How does a binder grip a surface where oily and charged side chains lie side by side? This site on Holliday junction resolvase mixes leucine, methionine and tryptophan with lysine, arginine and a few acids. Covering a nonpolar group frees it from water, while covering a charge is costly unless it gains a partner, so the binder, here a nanobody, has to balance the two.

The target sequence is: MTKTPSYVLGRAREHSLRYKLIREGWFCIRCQGSAGGMPSANIKPVDLIAVRKGAVSFIQVSKRLNDISDEERKELRRLGRKYGARPVIAYKIGNDWMMKSIR

The starting nanobody is: QVQLQESGGGLVQAGGSLRLSCAASGSVDDIDRMGWYRQAPGKQRELLASILILGLTNYADSVKDRFTISRDNAKNTVYLQINSLKPEDTAVYYCNSREDDDDDGPLDYWGQGTQVTVSS

Predicted structure:
């Protein structure tokens, strides 16, 4: 075994964050994005949904903050406004989680 | 701009406890992380604990069992519960807030600090 594929590492990051959020009292689920085969539907807007009384967050998870494109940020923000959810990018510096609320 | 005001420090005997408070005001909606640091004389400032939006916490290994960070979102106030205090915990304790700006990088704001002194 030589190198862990990037999609496996991305899935592991999502599971790790989900479990941490559950320990913090969030109901948190992983979302599967679907492009549906349509050319214009390439954006995967939400990786995790976290819910607790009076609060909903839509979370995009990445290795680095700048890995999330402007188009992805715009869609995450749009969905957050439409459904009343806080749009958040979660990423890592070293082994530590970081989060940025986007407007 | 964010303004931070620490309180709750003081003199305490070894084995005792204190609860430090940090009230944030100003542009508080921009804060992505709040944290507690300490600095003993002649030493570098060290990160003890931090709390992110959505409530995730991180701790330095040296204090993991004894210190607890928490937040009251309604008051924009972060707390550090410090238990089982030892003389080596004597330091000025600082509150920090950080916001990540896509264009300018991280911005850190600091309080003035609150002295904790642990007598043997």
């Amino acid at each position: 075994m030589t190198k862990t594929p990037s999609y496996v590492l991305g899935r592991a990051r999502e599971h790790s964050l989900r479990y941490k959020l559950i320990r913090e009292g969030w109901f948190c689920i992983r979302c599967q994005g679907s492009a549906g085969g349509m050319p214009s539907a390439n954006i995967k807007p939400v990786d995790l949904i976290a819910v607790r009384k009076g609060a909903v967050s839509f979370i995009q998870v990445s290795k680095r903050l700048n890995d999330i494109s402007d188009e992805e940020r715009k869609e995450l923000r749009r969905l957050g406004r439409k459904y009343g959810a806080r749009p958040v990018i979660a990423y890592k510096i070293g082994n530590d989680w970081m989060m940025k609320s986007i407007r | 701009q964010v303004q931070l005001q620490e309180s709750g420090g003081g003199l305490v005997q070894a084995g005792g406890s204190l609860r430090l408070s940090c009230a944030a005001s100003g542009s508080v909606d921009d804060i992505d992380r709040m944290g507690w640091y300490r600095q003993a004389p002649g030493k570098q400032r060290e990160l003890l604990a931090s709390i992110l939006i959505l409530g995730l916490t991180n701790y330095a290994d040296s204090v993991k069992d004894r210190f607890t960070i928490s937040r009251d979102n309604a008051k924009n106030t972060v707390y550090l519960q410090i238990n089982s205090l030892k003389p080596e915990d004597t330091a000025v304790y600082y509150c920090n807030s950080r916001e990540d700006d896509d264009d300018d990088g991280p911005l850190d704001y600091w309080g003035q600090g609150t002295q904790v002194t642990v007598s043997s």

All structures and effects on binding described here are computed predictions, not measurements. Residues are numbered sequentially along each chain, not by an antibody scheme. Each trial makes one or more swaps in the binding loops (CDR1, CDR2 and CDR3) of the baseline, the best design so far.

Q: What does the swap L54Y in CDR2 do?

A: Predicted affinity is far lower. The binder's Leu54 nestles among the target's Leu21, Trp26, Ser57, Ile59 and Met99, with a backbone hydrogen bond to Trp26. With tyrosine there, the nanobody cannot be placed with confidence. The long ring and its hydroxyl probably do not fit this mostly nonpolar pocket, and leucine stays.

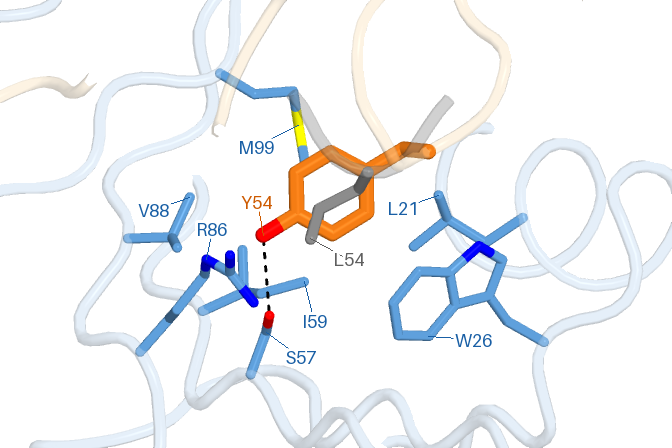
L54Y is shown near target Leu21, Trp26, Ile59 and Met99, with the old side chain gray, the new one orange and target residues blue. The close-ups each come from a single predicted structure, whose polar contacts are dashed; a bond that most other predictions lack is treated as absent in the text.

Q: How does L56E, two positions along, fare?

A: It is predicted to destabilize the complex severely and is dropped. The binder's Leu56 lies against target Lys20, Leu21, Trp97 and Met99, whereas the glutamate variant has no reliable binding mode. Even with a lysine nearby, burying a carboxylate among oily neighbors is likely too costly.

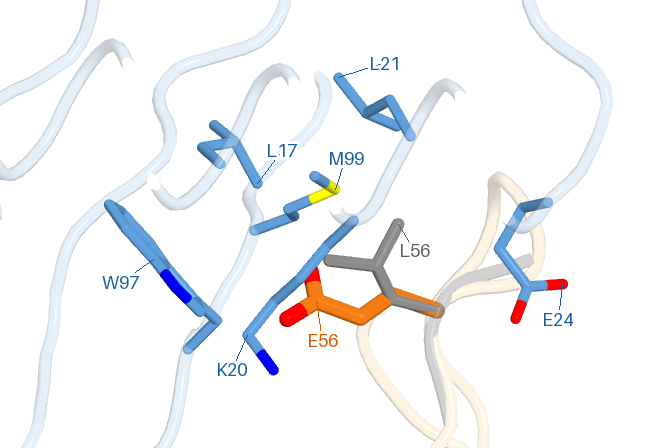
L56E is overlaid on the earlier pose, beside target Lys20, Leu21, Trp97 and Met99.

Q: What happens when D29Q removes a charge from CDR1?

A: Predicted affinity is about the same, so the baseline stands. The binder's Asp29 only grazes target Arg103, while glutamine rests against it and adds a backbone hydrogen bond. An extra contact need not bring a net gain.

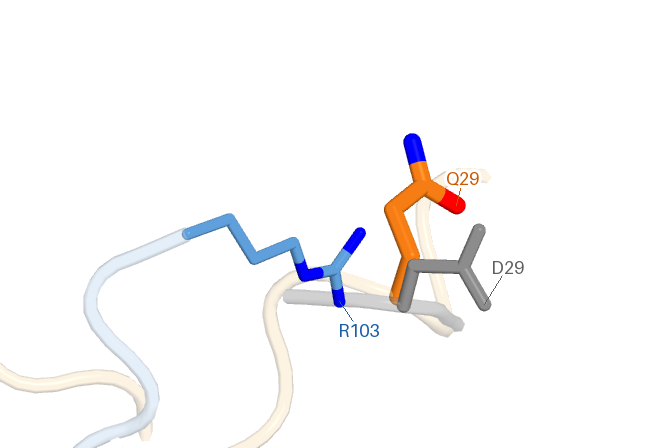
D29Q appears next to target Arg103.

Q: What comes of pairing L56N in CDR2 with D100G in CDR3?

A: The pair is computed to be highly unfavorable, and neither swap is kept. In the baseline, Leu56 covers its nonpolar patch, and Asp100 hydrogen-bonds to target Tyr91 and makes a backbone hydrogen bond with target Lys100. The variant yields no trustworthy pose. A polar residue at 56 is a plausible cause, given L56E, but glycine may also loosen CDR3.

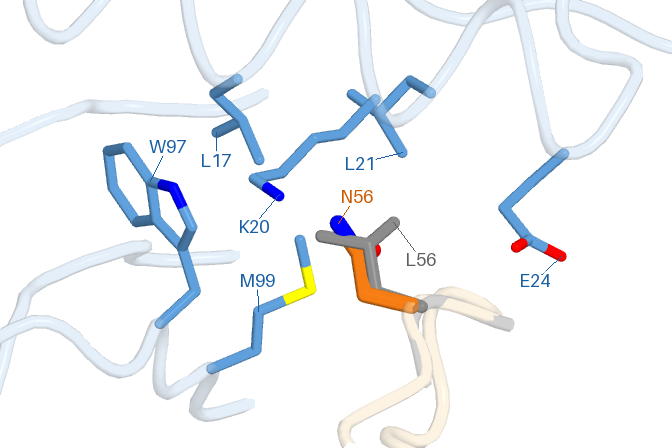
L56N is superimposed on the earlier pose, near target Leu21, Trp97 and Met99.

Q: How does the complex respond to D32F in CDR1?

A: The modelled interface deteriorates, so aspartate remains. The binder's Asp32 leans on target Lys100 and hydrogen-bonds to the backbone of target Ser101. Phenylalanine instead touches the target's Met98 and Met99. That nonpolar contact apparently fails to repay the lost hydrogen bond.

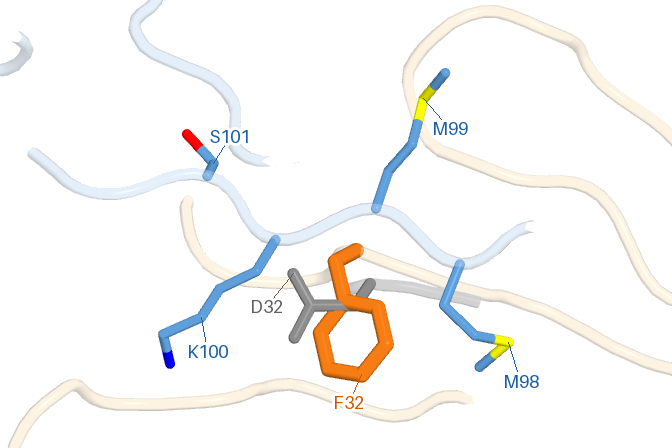
D32F is drawn with target Met98, Met99, Lys100 and Ser101.

Q: What about D100I in CDR3?

A: The modelled interface improves, and this variant becomes the baseline. The binder's Ile100 trades the hydrogen bond to target Tyr91 for packing against both Tyr91 and target Lys100, while the backbone hydrogen bond to that lysine survives. An aromatic ring and a lysine's hydrocarbon stem both offer nonpolar surface, which probably suits isoleucine better than an acid.

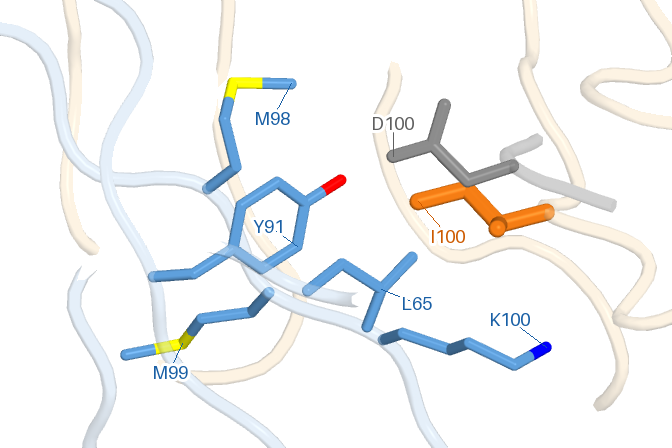
D100I is seen among target Leu65, Tyr91, Met98 and Lys100.

Q: What follows from I53E and L56W together in CDR2?

A: They are predicted to diminish binding sharply and are discarded. The binder's Ile53 sits on target Arg86, Val88, Met99 and Ser101, and its Leu56 on the patch around target Leu21 and Trp97. After the swaps, no dependable arrangement emerges. Buried charge at 53, excess bulk at 56, or both could be responsible.

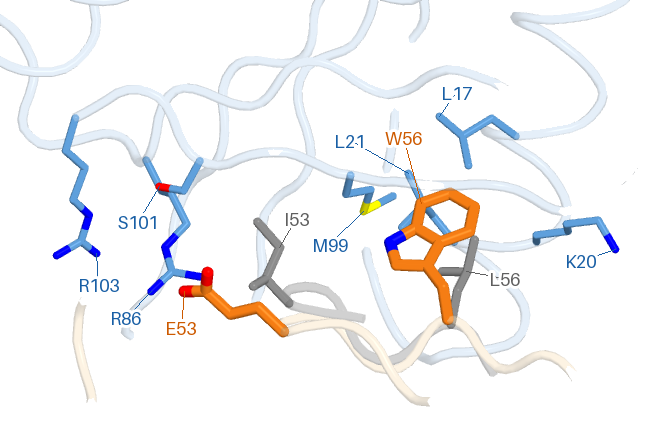
I53E and L56W are laid onto the earlier pose, with target Lys20, Leu21, Arg86 and Met99.

Q: What do T57K and N58T, also in CDR2, change?

A: The computed effect is essentially neutral, and the baseline is retained. The binder's Thr57 has no consistent partner, while Lys57 forms a salt bridge with target Glu24. Next door, Thr58 gives up the asparagine's faint contact with target Asp96 and Trp97. The changes may cancel, or water may compete well enough to make the bridge worth little.

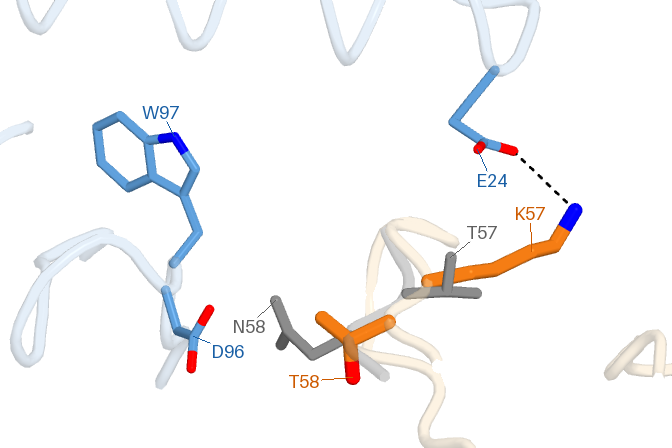
T57K and N58T are pictured with target Glu24, Asp96 and Trp97.

Q: How do D32L in CDR1 and D101E in CDR3 work together?

A: Predicted affinity falls steeply, and both are set aside. In the baseline, Asp32 bonds to the backbone of target Ser101 and Asp101 merely brushes target Lys100; the variant's placement is uncertain. Leucine's side chain cannot hydrogen-bond, which makes D32L the likelier culprit, though this trial does not separate the two.

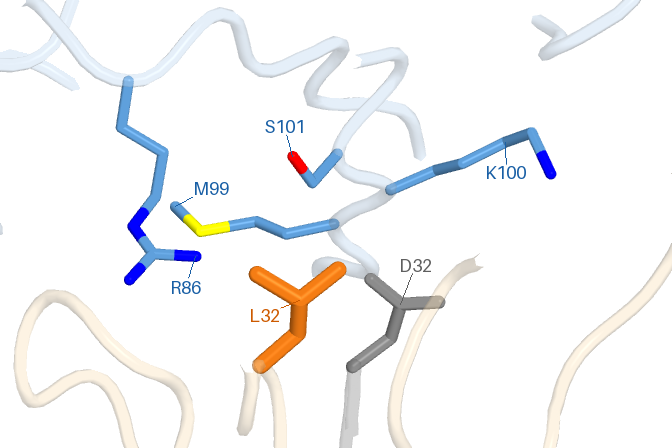
D32L is shown beside target Arg86, Met99, Lys100 and Ser101.

Q: What if L54I exchanges leucine for its isomer?

A: The swap is computed to be unfavorable and is not kept. The binder's Ile54 still touches target Trp26 and Met99, but loses Leu21, Ser57, Ile59 and the backbone hydrogen bond. Binder Leu56 also leaves target Met99, and gains elsewhere, including a salt bridge from binder Asp32 to target Lys100, do not compensate. Taken with L54Y, this suggests that the pocket selects for shape as well as oiliness.

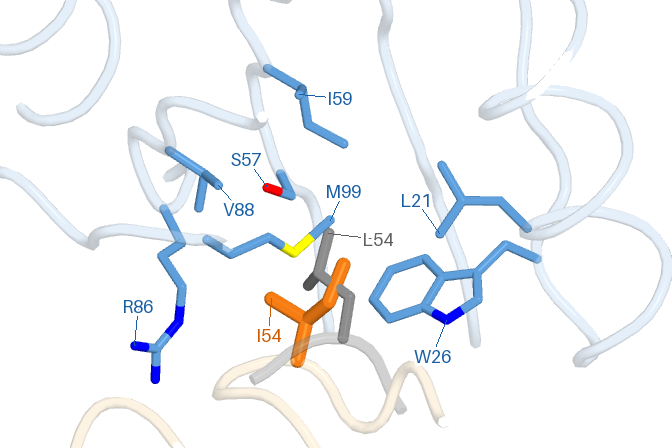
L54I is displayed with target Leu21, Trp26, Ser57, Ile59 and Met99.

Q: What is the effect of D32G in CDR1 with L52I in CDR2?

A: The combination is predicted to destabilize the complex, so the baseline holds. Like the leucine before it, binder Ile52 contacts target Trp97, Met98 and Met99. Binder Gly32, however, loses the bond to target Ser101 and only skims Met99. Packing elsewhere shifts, with both gains and losses. The missing aspartate fits the earlier pattern, but L52I may contribute.

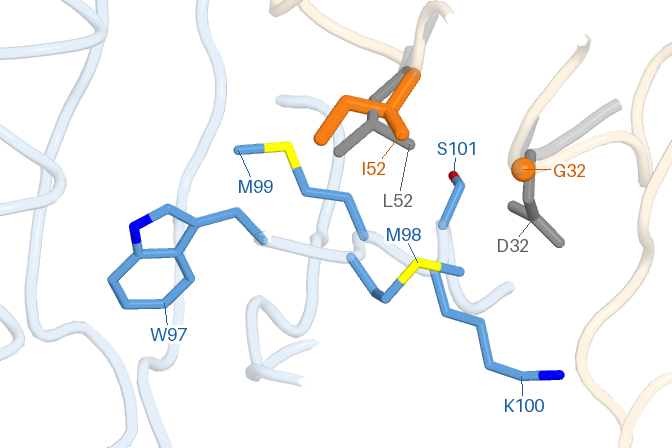
D32G and L52I appear along the target stretch from Trp97 to Ser101.

Q: Where do R98L and P106E in CDR3 lead?

A: Together they are predicted to boost binding, and both join D100I in the baseline. Binder Arg98 has no lasting contact, whereas Leu98 meets target Met98; position 106 has no steady partner before or after. The binder also gains contacts from Arg33 to target Met98, from Asp104 to target Leu65 and, by a backbone hydrogen bond, from Asp101 to target Lys100. It loses Ile100's backbone bond and Asp102's salt bridge to target Arg73. The loop seems to settle differently, and neither swap can take sole credit.

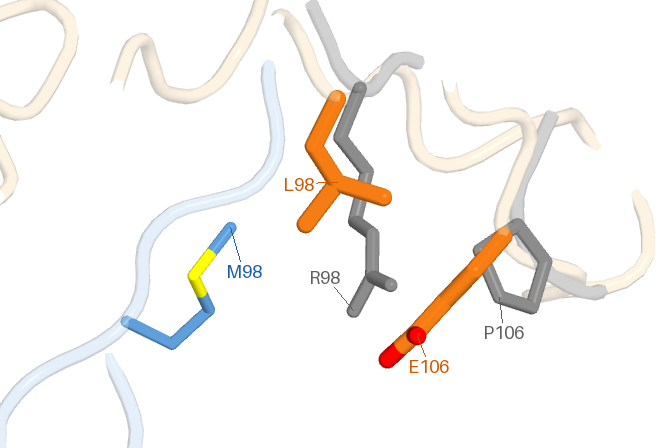
R98L and P106E are drawn with target Met98.

Q: What does D102G do to this loop?

A: Predicted affinity is lower, and aspartate stays. Direct contacts explain little, since binder Asp102 scarcely reaches target Lys100 and Gly102 scarcely reaches target Leu65. However, the contacts just gained by binder Leu98, Asp101 and Asp104 disappear, although its Asp32 and Ile100 pick up bonds to target Lys100. Glycine's flexibility may let the loop rearrange.

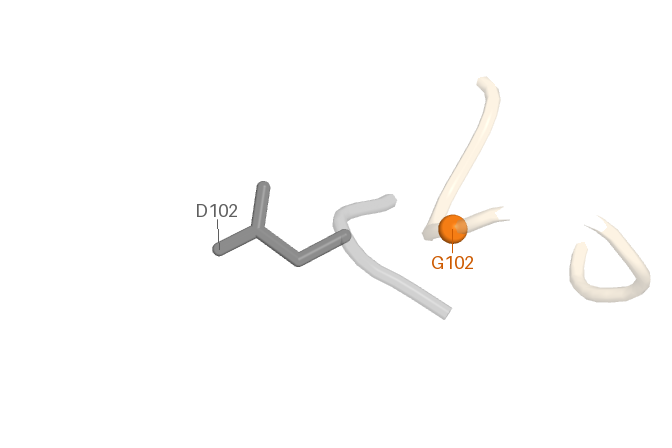
D102G is shown with the old binder laid onto the new pose and no target residue near enough to draw.

Q: How do L98A and L107Y, both in CDR3, turn out?

A: The modelled interface deteriorates, and neither is carried forward. Binder Ala98 no longer reaches target Met98, and position 107 has no regular contact in either form. The binder's Arg33 also leaves target Met98 and its Ile100 leaves target Tyr91, while polar bonds reshuffle. Lost nonpolar packing is a reasonable explanation, though an indirect effect of the new tyrosine remains possible.

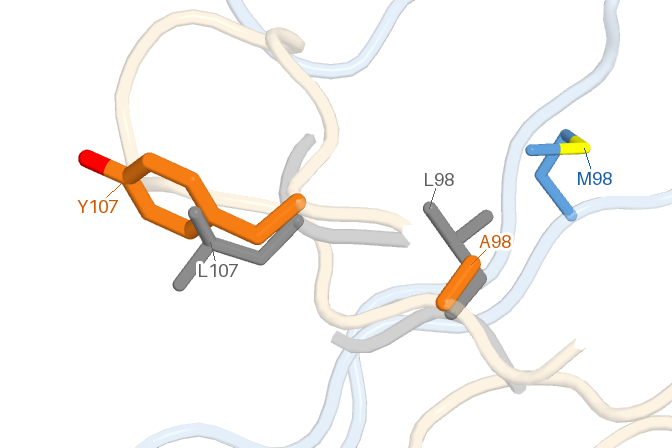
L98A and L107Y are seen with target Met98.

Q: What results from E99I in CDR3?

A: Predicted binding hardly moves, leaving the baseline in place. Binder Glu99 has no stable target contact, and Ile99 just brushes target Arg103. Binder Leu98 slips off target Met98 without evident cost, a caution against giving that one contact too much weight.

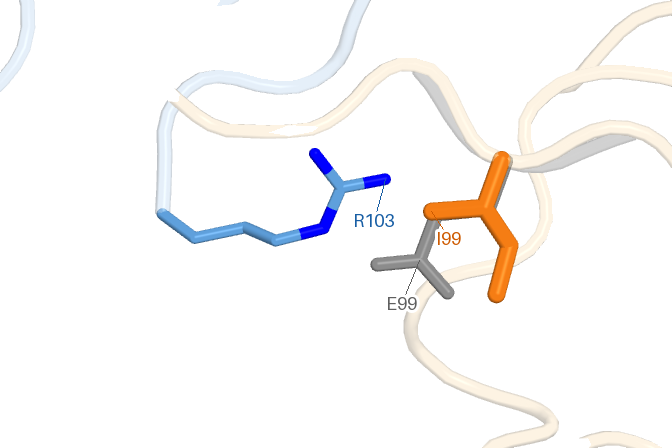
E99I is pictured near target Arg103.

Q: What does reversing a charge with D32K in CDR1 do?

A: It is predicted to diminish binding drastically, and aspartate is kept. In the current baseline, binder Asp32 hydrogen-bonds to both the backbone and the side chain of target Ser101. The lysine variant finds no convincing position on the target. Lysine cannot accept hydrogen bonds as a carboxylate does, and its charge may be repelled by the target's nearby Lys100 and Arg103.

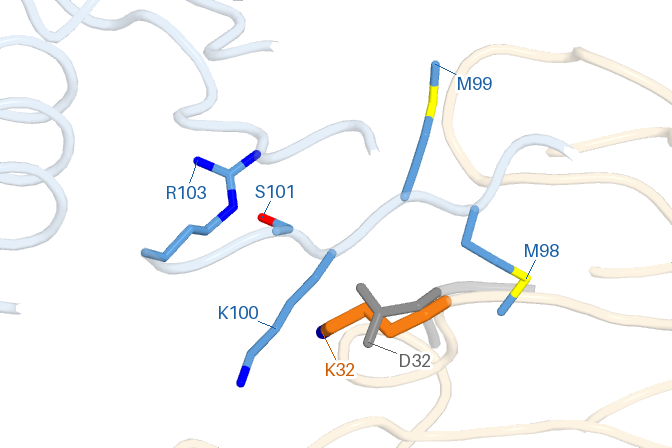
D32K is shown with target Met98, Met99, Lys100, Ser101 and Arg103.

Q: What happens with R33S in CDR1?

A: The modelled interface is about as good as before, and the swap is not adopted. Binder Ser33 lacks the arginine's contact with target Met98, and binder Leu98 loses it too. New bonds, from the binder's Asp30 and Asp32 to target Arg103 and from its Asn58 to the backbone of target Trp97, may offset this.

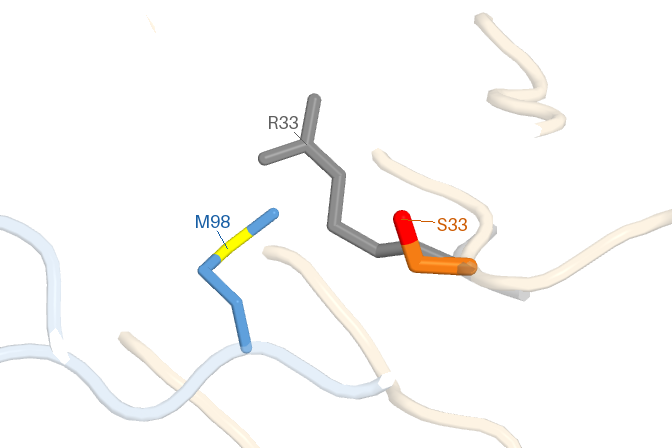
R33S appears beside target Met98.

The best design overall carries R98L, D100I and P106E. Its predicted affinity is far higher than that of the starting nanobody, and its interface is modelled with confidence.

Its sequence is: QVQLQESGGGLVQAGGSLRLSCAASGSVDDIDRMGWYRQAPGKQRELLASILILGLTNYADSVKDRFTISRDNAKNTVYLQINSLKPEDTAVYYCNSLEIDDDDGELDYWGQGTQVTVSS

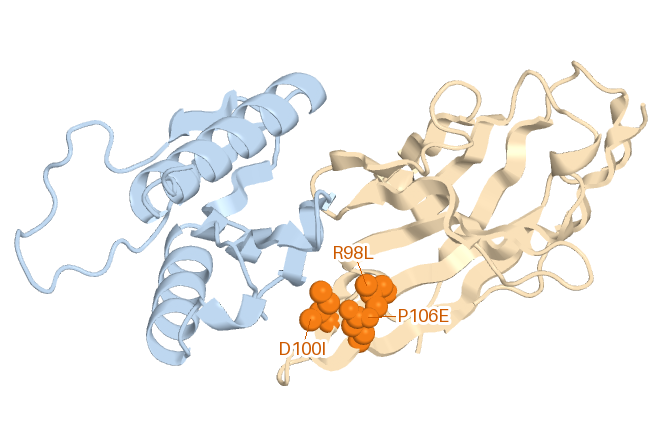
The whole final complex is shown with the target pale blue, the binder pale orange and the side chains changed by R98L, D100I and P106E as orange spheres.

The predictions favor a binder with a nonpolar core in CDR2. Its Leu52, Ile53, Leu54 and Leu56 all gather around target Met99, with Leu54 filling the pocket by target Leu21, Trp26 and Ile59. Leucine is preferred at 54 even over its isomer, and every variant that brings charge, polarity or a large ring into this core is computed to be far less favorable.

Beside the core, the predictions favor aspartate at binder position 32 to hydrogen-bond with target Ser101; variants with an oily residue, glycine or lysine there all do worse. In CDR3 they favor isoleucine at 100, against target Tyr91, Met98 and Lys100, and leucine at 98 together with glutamate at 106. Binder acids meet the surrounding positive charges, with Asp30 pairing with target Arg103 and Asp104 with target Arg73 and Lys100. Glycine at binder position 102 is best avoided despite that position's slight contact, and added polar contacts at the rim bring no clear predicted gain.